# Mutating a minibinder against sarcosine oxidase

The starting design is a 91-residue minibinder whose strands and loops lie against sarcosine oxidase from Pseudomonadota. All structures and binding outcomes here are computed predictions, and none has been measured.

Target sequence, possibly a single domain of the enzyme: MSSISALKNIHIKGLFGDHEGKNDKELLKISELSDYLIIQIVKYNSSAITIENIKLDDLNLKNETLNISCNTNTRILWNGPNNWLLVSSKKEILKEINEKLPETDFAITNISHSRAIIQIEGKNTKEILKKGCPFNFNELKKDTCLNSIYNGMSVTIDMLDDNPDKVRIFTLRSFGESFYHSITDACLEFGYKGI

Starting binder: GLYIERDEDKIILRNEGPFVIVWALEEDEKGNEYWVSDERFFPIGSYKSKEFPIPALLDEDIKKVYISVMIQYSDEDGKIKVEEDPWIQIV

The predicted pose of the binder on its target:
């Protein structure tokens, strides 16, 4: 079953903004990601279960601020105390989650269809984030994550790489168009390539 | 700081401090926990407010509401810092 894009007819491939005379390394790159498994995992406040030995796709659930546990297919983002966002290209992990995490101790919610994912890559990525988020991102490191607001829209930010900077930004699917326009407007100053 | 106000049919979270992330849970009379929002969290900017209905007044099965608050900020070097409070009952 193919996944339906949150940004169909909104995300356009091509060159936009101040791109004239700039090579590929000087431009920001914007893409929409789809067809990912996105699972919210929450340990109930009342649960006394020990999580240190739990592995999902061979990754630990670490209750460490801003932490990401990741491998080639799967990134488990710390999304708050006892809260994780699991993002994976391997759909079969959902079965593993349900088998390993007792429903008496964890709330498991498949939110794959309720989110839009926009990826920004390039030299000026942190400048784009600063335009809409109330934080100084100068020391944001690879494989860290945070929840924020971008121009009044709730976002989760996953820092995938920092040479060059590369982020995935998750928003509610219903805000996908507004967020995309806000982000691409911010990118016009630098020039961007829709891919 | 974050101030918690209760109107007759809603809870108002008024932030007179740094940016915060708030999680909110409802608990029914059997002890089952439910998230107040599909997003699972409420980001609240400095000097902004968030409102949500009081489920216990609208649904006799919901008896308690809990929140957890996390302050999130950039230090002077640009590192993201967080300070979290334990869950507290507000209904």
């Amino acid at each position: 079953m193919s996944s339906i894009s949150a940004l169909k007819n909104i995300h356009i491939k091509g060159l936009f903004g101040d791109h004239e005379g700039k090579n590929d390394k000087e431009l920001l790159k914007i893409s929409e990601l789809s067809d990912y498994l996105i699972i919210q995992i929450v340990k109930y406040n009342s649960s006394a279960i020990t999580i240190e030995n739990i592995k999902l796709d061979d990754l630990n659930l670490k209750n460490e601020t801003l932490n990401i546990s990741c491998n080639t297919n799967t990134r488990i983002l710390w999304n708050g105390p006892n809260n994780w966002l699991l993002v994976s290209s391997k759909k079969e992990i959902l079965k593993e989650i349900n088998e390993k995490l007792p429903e008496t101790d964890f709330a498991i919610t498949n939110i794959s269809h309720s989110r839009a994912i926009i990826q920004i890559e390039g030299k000026n990525t942190k400048e784009i984030l600063k335009k809409g988020c109330p934080f100084n991102f100068n020391e944001l490191k690879k494989d860290t994550c945070l929840n924020s607001i971008y121009n009044g829209m709730s976002v989760t930010i996953d820092m995938l790489d920092d040479n060059p900077d590369k982020v995935r930004i998750f928003t509610l699917r219903s805000f996908g168009e507004s967020f995309y326009h806000s982000i691409t407007d911010a990118c016009l100053e630098f020039g961007y390539k829709g891919i | 700081g974050l101030y918690i106000e209760r109107d007759e049919d809603k809870i108002i979270l008024r932030n007179e401090g740094p940016f915060v992330i708030v999680w909110a849970l409802e608990e029914d009379e059997k002890g089952n926990e439910y998230w107040v929002s599909d997003e699972r969290f409420f980001p609240i900017g400095s000097y902004k407010s968030k409102e949500f209905p009081i489920p216990a007044l609208l649904d006799e099965d919901i008896k308690k509401v809990y929140i957890s608050v996390m302050i999130q900020y950039s230090d002077e070097d640009g590192k993201i810092k967080v300070e979290e409070d334990p869950w507290i009952q507000i209904v």

Binder strands 7 and 8 run past the target's Pro134–Leu140 loop and its nearby Leu66, Leu146 and Asn147. The binder's Phe19 and Phe41 lie along the target strand carrying Asn147, while its Trp23 and Met70 meet the target's Trp78–Pro81 stretch. Each mutant changes one binder residue in the running best, initially the starting design, and is compared with it.

## Isoleucine 80 to serine

Ile80, on binder strand 8, rests against the target's Leu66, Phe135 and Leu146. The serine mutant is expected to be a weaker binder. It has no reliably modelled placement, but a small polar side chain probably leaves this hydrophobic patch poorly covered.

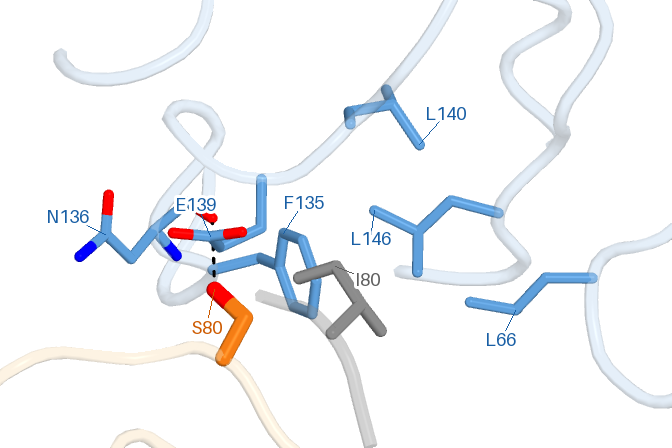
Isoleucine 80 (gray) to serine (orange), with target residues including Leu66, Phe135 and Leu146 in blue. The close-ups each come from a single predicted structure, whose polar contacts are dashed; some don't hold up in repeat predictions, and the text doesn't count them.

## Serine 74 to tyrosine

Ser74, on binder strand 7, touches the target's Asn136 and hydrogen-bonds to its backbone. Tyrosine here is predicted to be damaging, and the arrangement of the complex becomes uncertain. A large ring may not fit where serine approaches the target's main chain so closely.

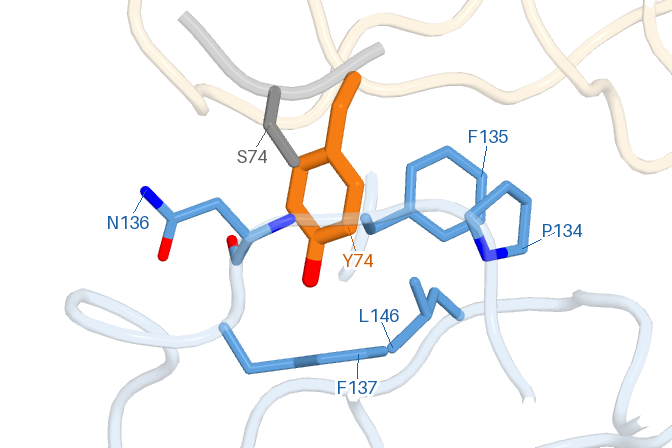
Serine 74 to tyrosine, overlaid on the earlier design's pose, near the target's Phe135, Asn136 and Phe137.

## Glutamine 72 to asparagine

Also on strand 7, Gln72 lies against the target's Phe135 and Leu146 and hydrogen-bonds to the backbone of its Asn147. With asparagine, the design is expected to be a much weaker binder. No dependable pose emerges. The amide survives but is one methylene shorter, so it plausibly falls short of its partner.

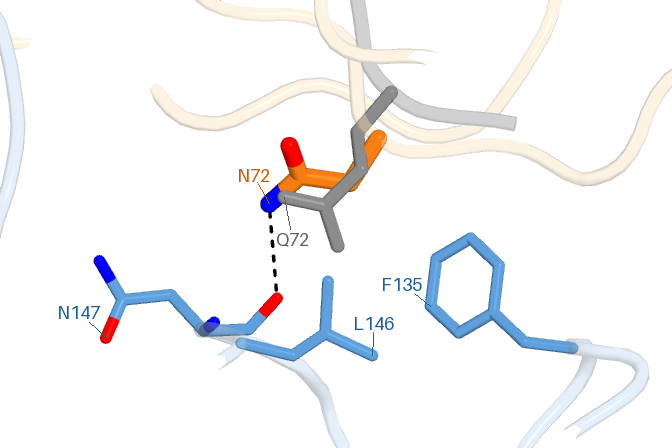
Glutamine 72 to asparagine, with the target's Phe135, Leu146 and Asn147.

## Phenylalanine 19 to methionine

Phe19 reaches from a binder loop to the target's Pro134, Phe135, Ser148 and Ile149. The mutation is predicted to be damaging and leaves the binding geometry unresolved. Methionine is also hydrophobic, which suggests that the flat, rigid shape of the ring matters here.

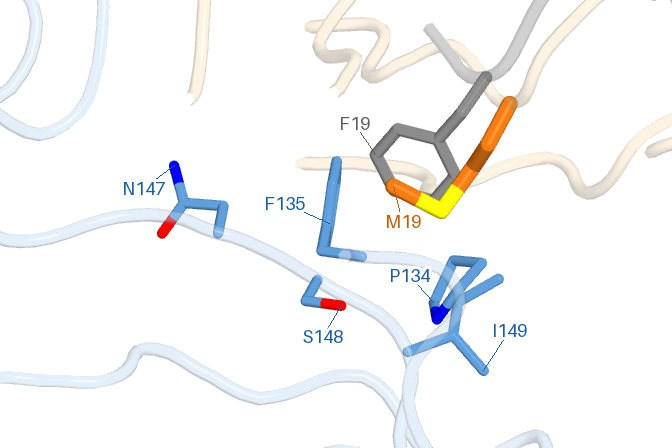
Phenylalanine 19 to methionine, among the target's Pro134, Phe135, Ser148 and Ile149.

## Glutamine 72 to phenylalanine

This mutant puts a ring in place of the amide that bonds to the target's Asn147 backbone, beside its Phe135 and Leu146. It is expected to be a far weaker binder, with no trustworthy placement. Phenylalanine could suit the nonpolar neighbors, but it cannot supply the hydrogen bond and may crowd the site.

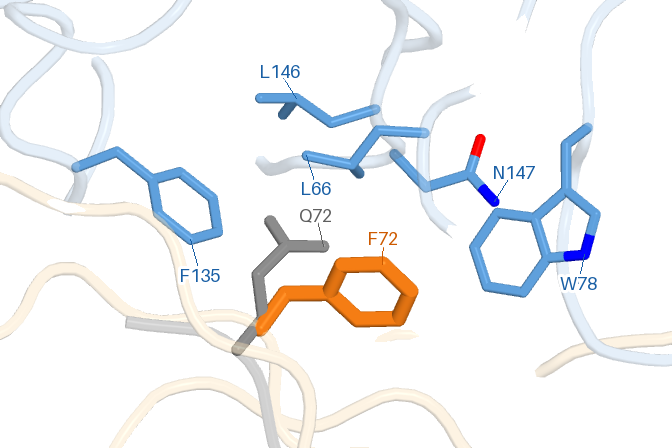
Glutamine 72 to phenylalanine, with target residues including Phe135, Leu146 and Asn147.

## Arginine 40 to proline

The binder's Arg40 sits in a loop, touching the target's Gln40 and hydrogen-bonding to its Thr109. Proline is predicted to be tolerated, with no real gain. It keeps the Gln40 contact and gives up the Thr109 bond, which therefore seems to contribute little. The running best stays the same.

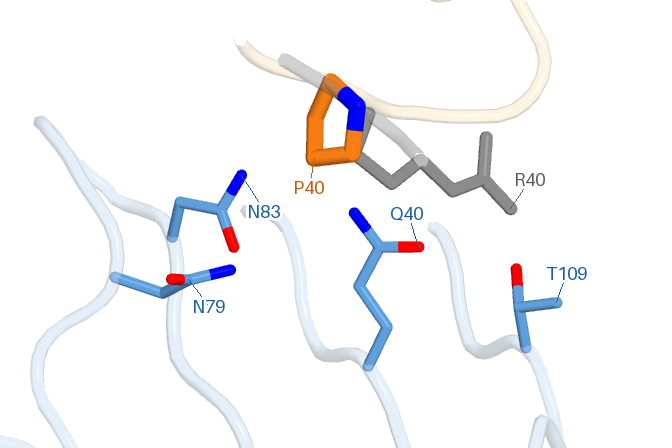
Arginine 40 to proline, near the target's Gln40 and Thr109.

## Phenylalanine 41 to aspartate

Next along the binder loop, Phe41 leans on the target's Asn147. The aspartate mutant is expected to be a weaker binder, and its position on the target is unclear. A short, charged side chain likely covers less surface and is costly to remove from water.

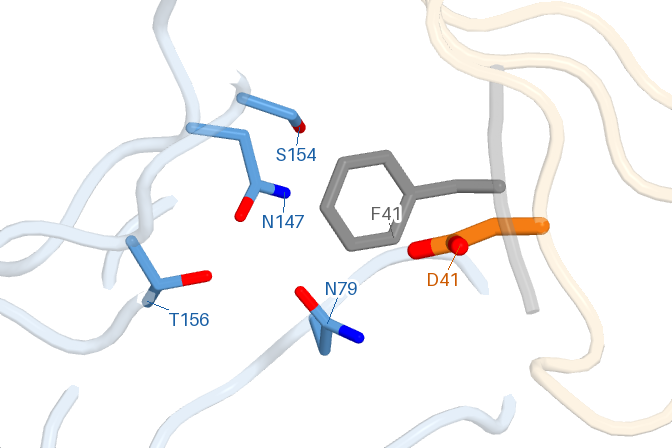
Phenylalanine 41 to aspartate, with the target's Asn147, Ser154 and Thr156.

## Tyrosine 73 to asparagine

Tyr73, on binder strand 7, only grazes the target's Phe135. Asparagine is predicted to be damaging and yields no reliable pose. So light a contact does not explain the loss. Tyrosine may instead support the binder's own strand, since asparagine is less suited to β-structure.

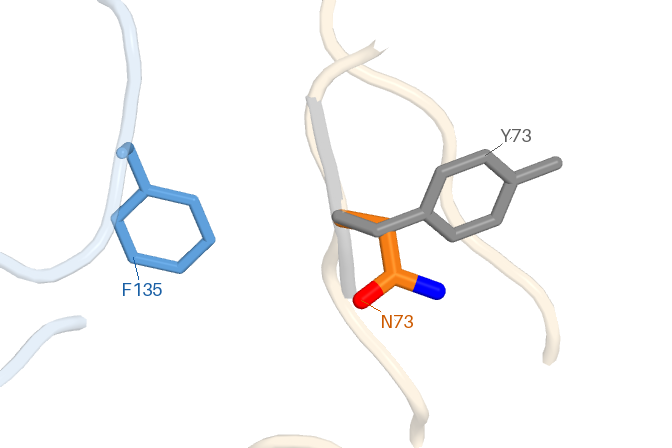
Tyrosine 73 to asparagine, beside the target's Phe135.

## Glutamate 39 to tryptophan

Glu39, in a binder loop, hydrogen-bonds to the target's Ser154 and touches its Leu172. Tryptophan is predicted to be neutral and is not carried forward. Its ring spreads across the target's Ser154, Val155, Phe170, Thr171 and Leu172, and the binder's Arg40 gains a hydrogen bond to the target's Gln40. The added surface may simply offset the lost Ser154 bond.

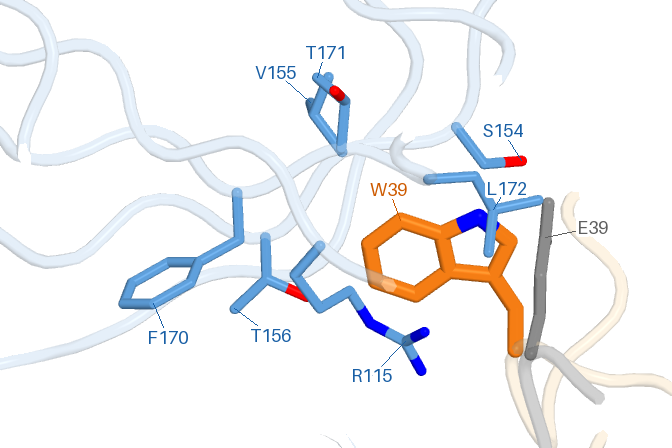
Glutamate 39 to tryptophan, with target residues including Ser154, Val155, Phe170 and Leu172.

## Isoleucine 80 to leucine

An isomer replaces the side chain that covers the target's Leu66, Phe135 and Leu146. The swap is predicted to be tolerated, without displacing the running best.

Leucine holds the target's Leu66 and Leu146 but loses its Phe135. Elsewhere, the binder's Glu84 gains a hydrogen bond to the target's Thr65, while binder residues Arg40, Gln72 and Gly78 lose their links to the target's Thr109, Leu146 and Glu139, respectively. Together with the serine result, this suggests that hydrophobic bulk matters more than exact branching.

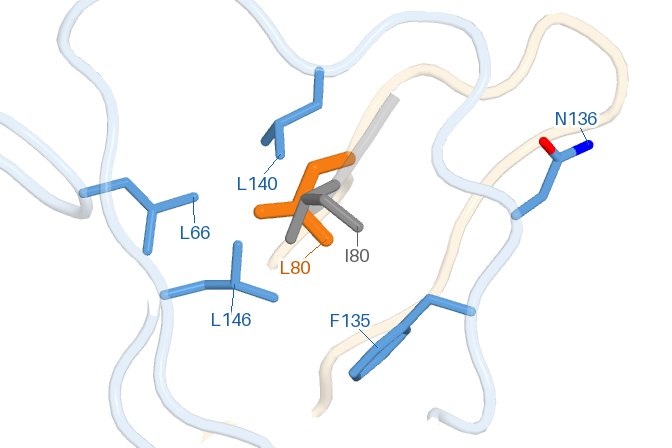
Isoleucine 80 to leucine, with the target's Leu66, Phe135 and Leu146.

## Lysine 79 to arginine

The binder's Lys79, on strand 8, lies against the target's Glu139. Arginine is predicted to be strongly advantageous, and this mutant becomes the running best.

Arg79 touches the same glutamate. Further off, the binder's Trp23 gains contact with the target's Trp78, its Glu33 bonds to the target's Ser46, and its Glu84 meets the target's Thr65. The binder's Arg40 and Trp87 let go of the target's Thr109 and Asn45, respectively. A broad guanidinium group may suit the acidic neighbor and help seat the binder, but the unchanged local contact does not explain so large a gain.

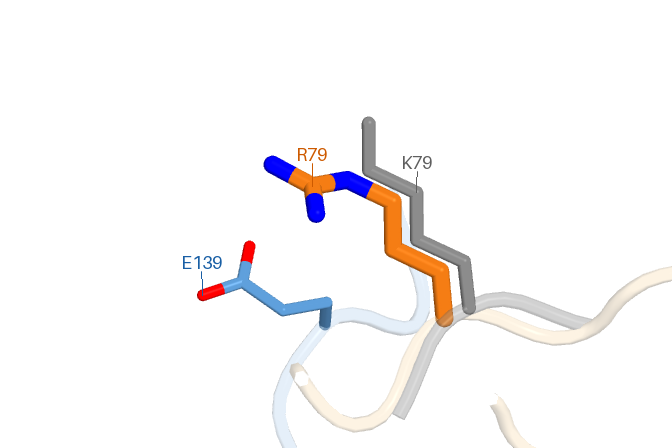
Lysine 79 to arginine, beside the target's Glu139.

## Serine 74 to tyrosine, with Arg79

In the new running best, Ser74 still touches the target's Asn136 and bonds to its backbone. The tyrosine mutant is expected to be a much weaker binder. Once more no placement is convincing, consistent with a lack of room beside this target loop.

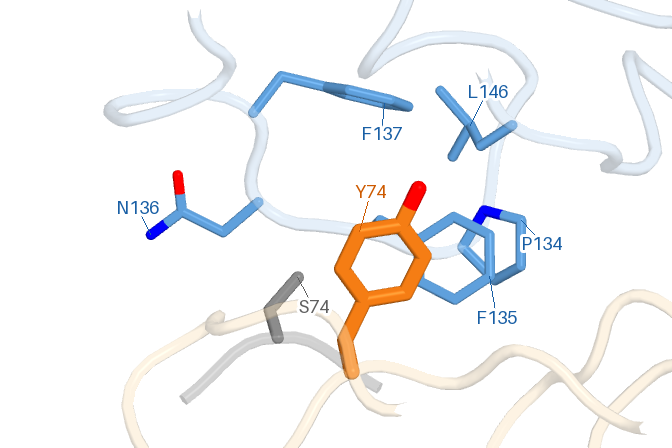
Serine 74 to tyrosine, superposed on the earlier design's pose, along the target's Pro134–Phe137 stretch.

## Isoleucine 80 to serine, with Arg79

Ile80, now next to the arginine, still contacts the target's Leu66, Phe135 and Leu146. Serine is predicted to be severely damaging, and the pose is again uncertain. Arg79 apparently cannot make up for lost hydrophobic cover.

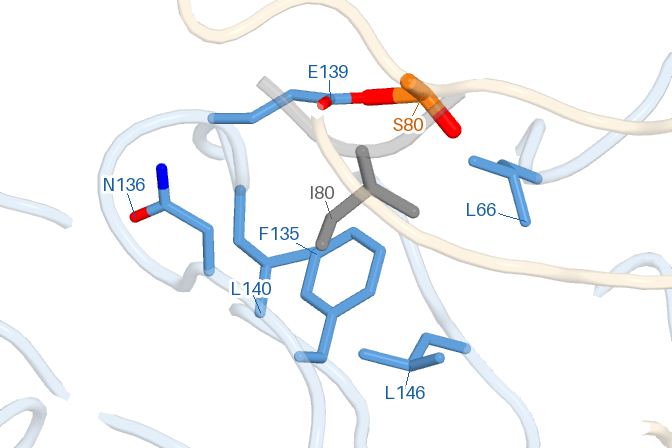
Isoleucine 80 to serine, with target residues including Leu66, Phe135, Glu139 and Leu146.

## Serine 74 to asparagine

Here an amide replaces the hydroxyl that bonds to the target's Asn136 backbone. The result is expected to be a weaker binder.

Asn74 keeps both the contact and the hydrogen bond. However, the binder's Trp23 loses the target's Trp78 and Pro81 and a bond to its Asn79 backbone, while the binder's Met70 and Glu84 pick up the target's Gly80 and Pro81, respectively. Even a modestly larger residue may nudge the binder out of position, so size seems to count at 74.

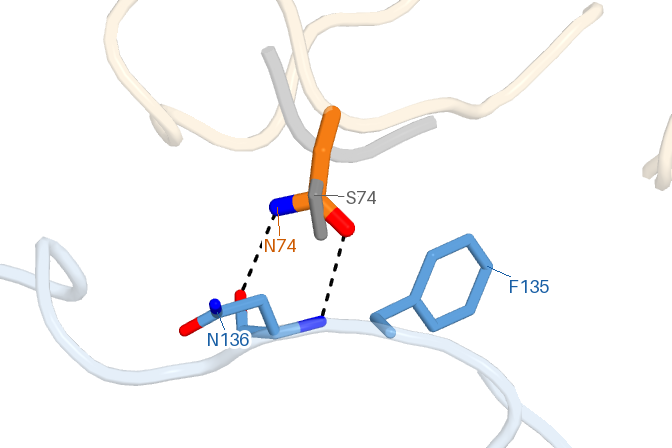
Serine 74 to asparagine, with the target's Phe135 and Asn136.

## Glutamine 72 to leucine

In the running best, Gln72 touches the target's Phe135 and bonds to its Asn147 backbone. Leucine is predicted to be highly damaging. It contacts the target's Phe135 and Leu146 but cannot make the hydrogen bond, and the binder's Glu33 also loses its bond to the target's Ser46. All three replacements point toward a need for a polar group at glutamine's reach.

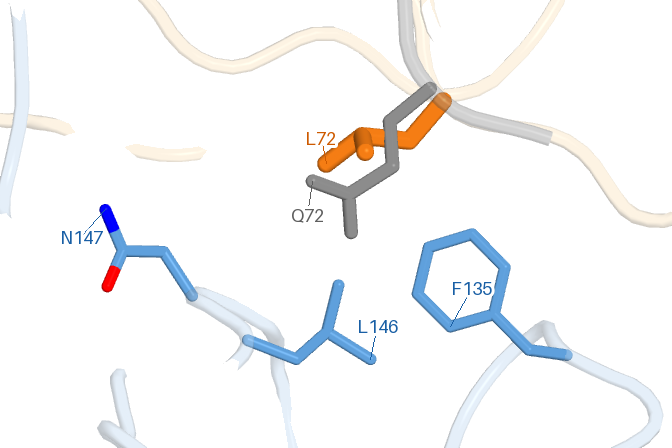
Glutamine 72 to leucine, against the target's Phe135, Leu146 and Asn147.

## Phenylalanine 41 to arginine

Phe41 now covers the target's Asn147 and Ser154. With arginine, the design is expected to be a far weaker binder.

Arg41 hydrogen-bonds to the target's Asn147 and Thr156 but leaves its Ser154. The binder's Ile21 and Met70 gain the target's Phe135 and Pro81, respectively, whereas the binder's Phe19 loses the target's Ser148, and its Glu33 loses the target's Tyr44 and Ser46. Since both charges fare poorly, this polar surface probably prefers an uncharged ring to extra hydrogen bonds.

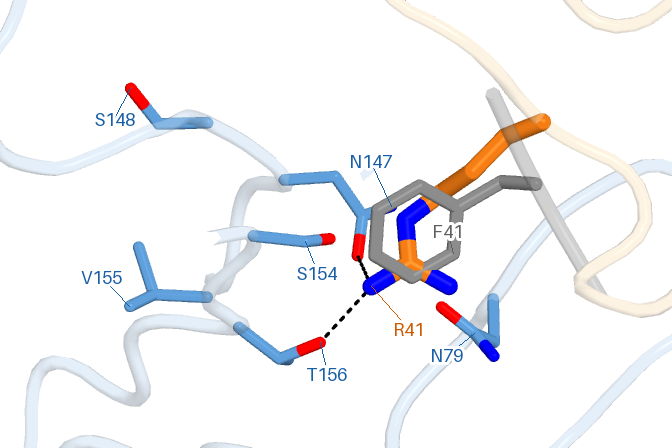
Phenylalanine 41 to arginine, with target residues including Asn147, Ser154 and Thr156.

## Glutamate 84 to leucine

Glu84, on binder strand 8, touches the target's Thr65. Leucine is predicted to be advantageous, making this mutant the running best.

Leu84 keeps the target's Thr65 and adds its Trp78 and Pro81. The binder's Arg40 regains its bond to the target's Thr109, and its Trp87 returns to the target's Asn45. A nonpolar side chain likely fits against the tryptophan and proline rings better than a carboxylate does.

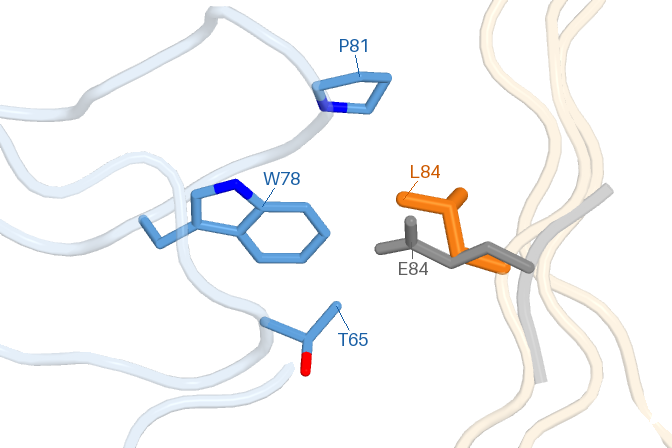
Glutamate 84 to leucine, with the target's Thr65, Trp78 and Pro81.

## The final design

The best design overall carries lysine 79 to arginine and glutamate 84 to leucine. It is expected to be a much stronger binder than the starting design, and its interface is modelled with confidence.

Final binder: GLYIERDEDKIILRNEGPFVIVWALEEDEKGNEYWVSDERFFPIGSYKSKEFPIPALLDEDIKKVYISVMIQYSDEDGRIKVELDPWIQIV

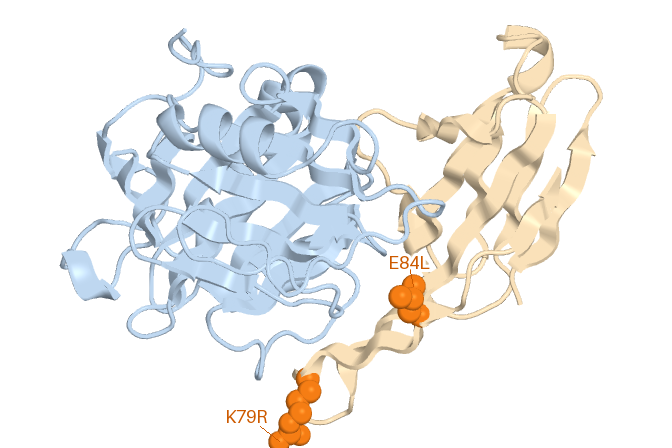
The final complex, with the target in pale blue, the binder in pale orange, and the mutated Arg79 and Leu84 side chains as orange spheres.

## What this target wants from a binder

The predictions favor a binder that grips the region around the target's Phe135 and Asn147 through strands 7 and 8. Binder position 72 does best with glutamine, which reaches the target's Asn147 backbone, and 74 with a small serine at its Asn136 backbone. Arginine is preferred to lysine at binder position 79, beside the target's Glu139.

Hydrophobic cover is favored around these polar contacts. That means isoleucine or leucine at binder position 80, over the target's Leu66 and Leu146, and leucine at 84, against its Trp78 and Pro81. Phenylalanine is preferred at binder positions 19 and 41, and Tyr73 is worth keeping despite its slight contact. Binder positions 39 and 40 appear more forgiving.

The predictions argue against shortening Gln72 or making it nonpolar, enlarging Ser74, placing a small polar residue at 80, or putting a charge at 41. They also caution that extra contacts or hydrogen bonds alone do not guarantee a gain in predicted affinity.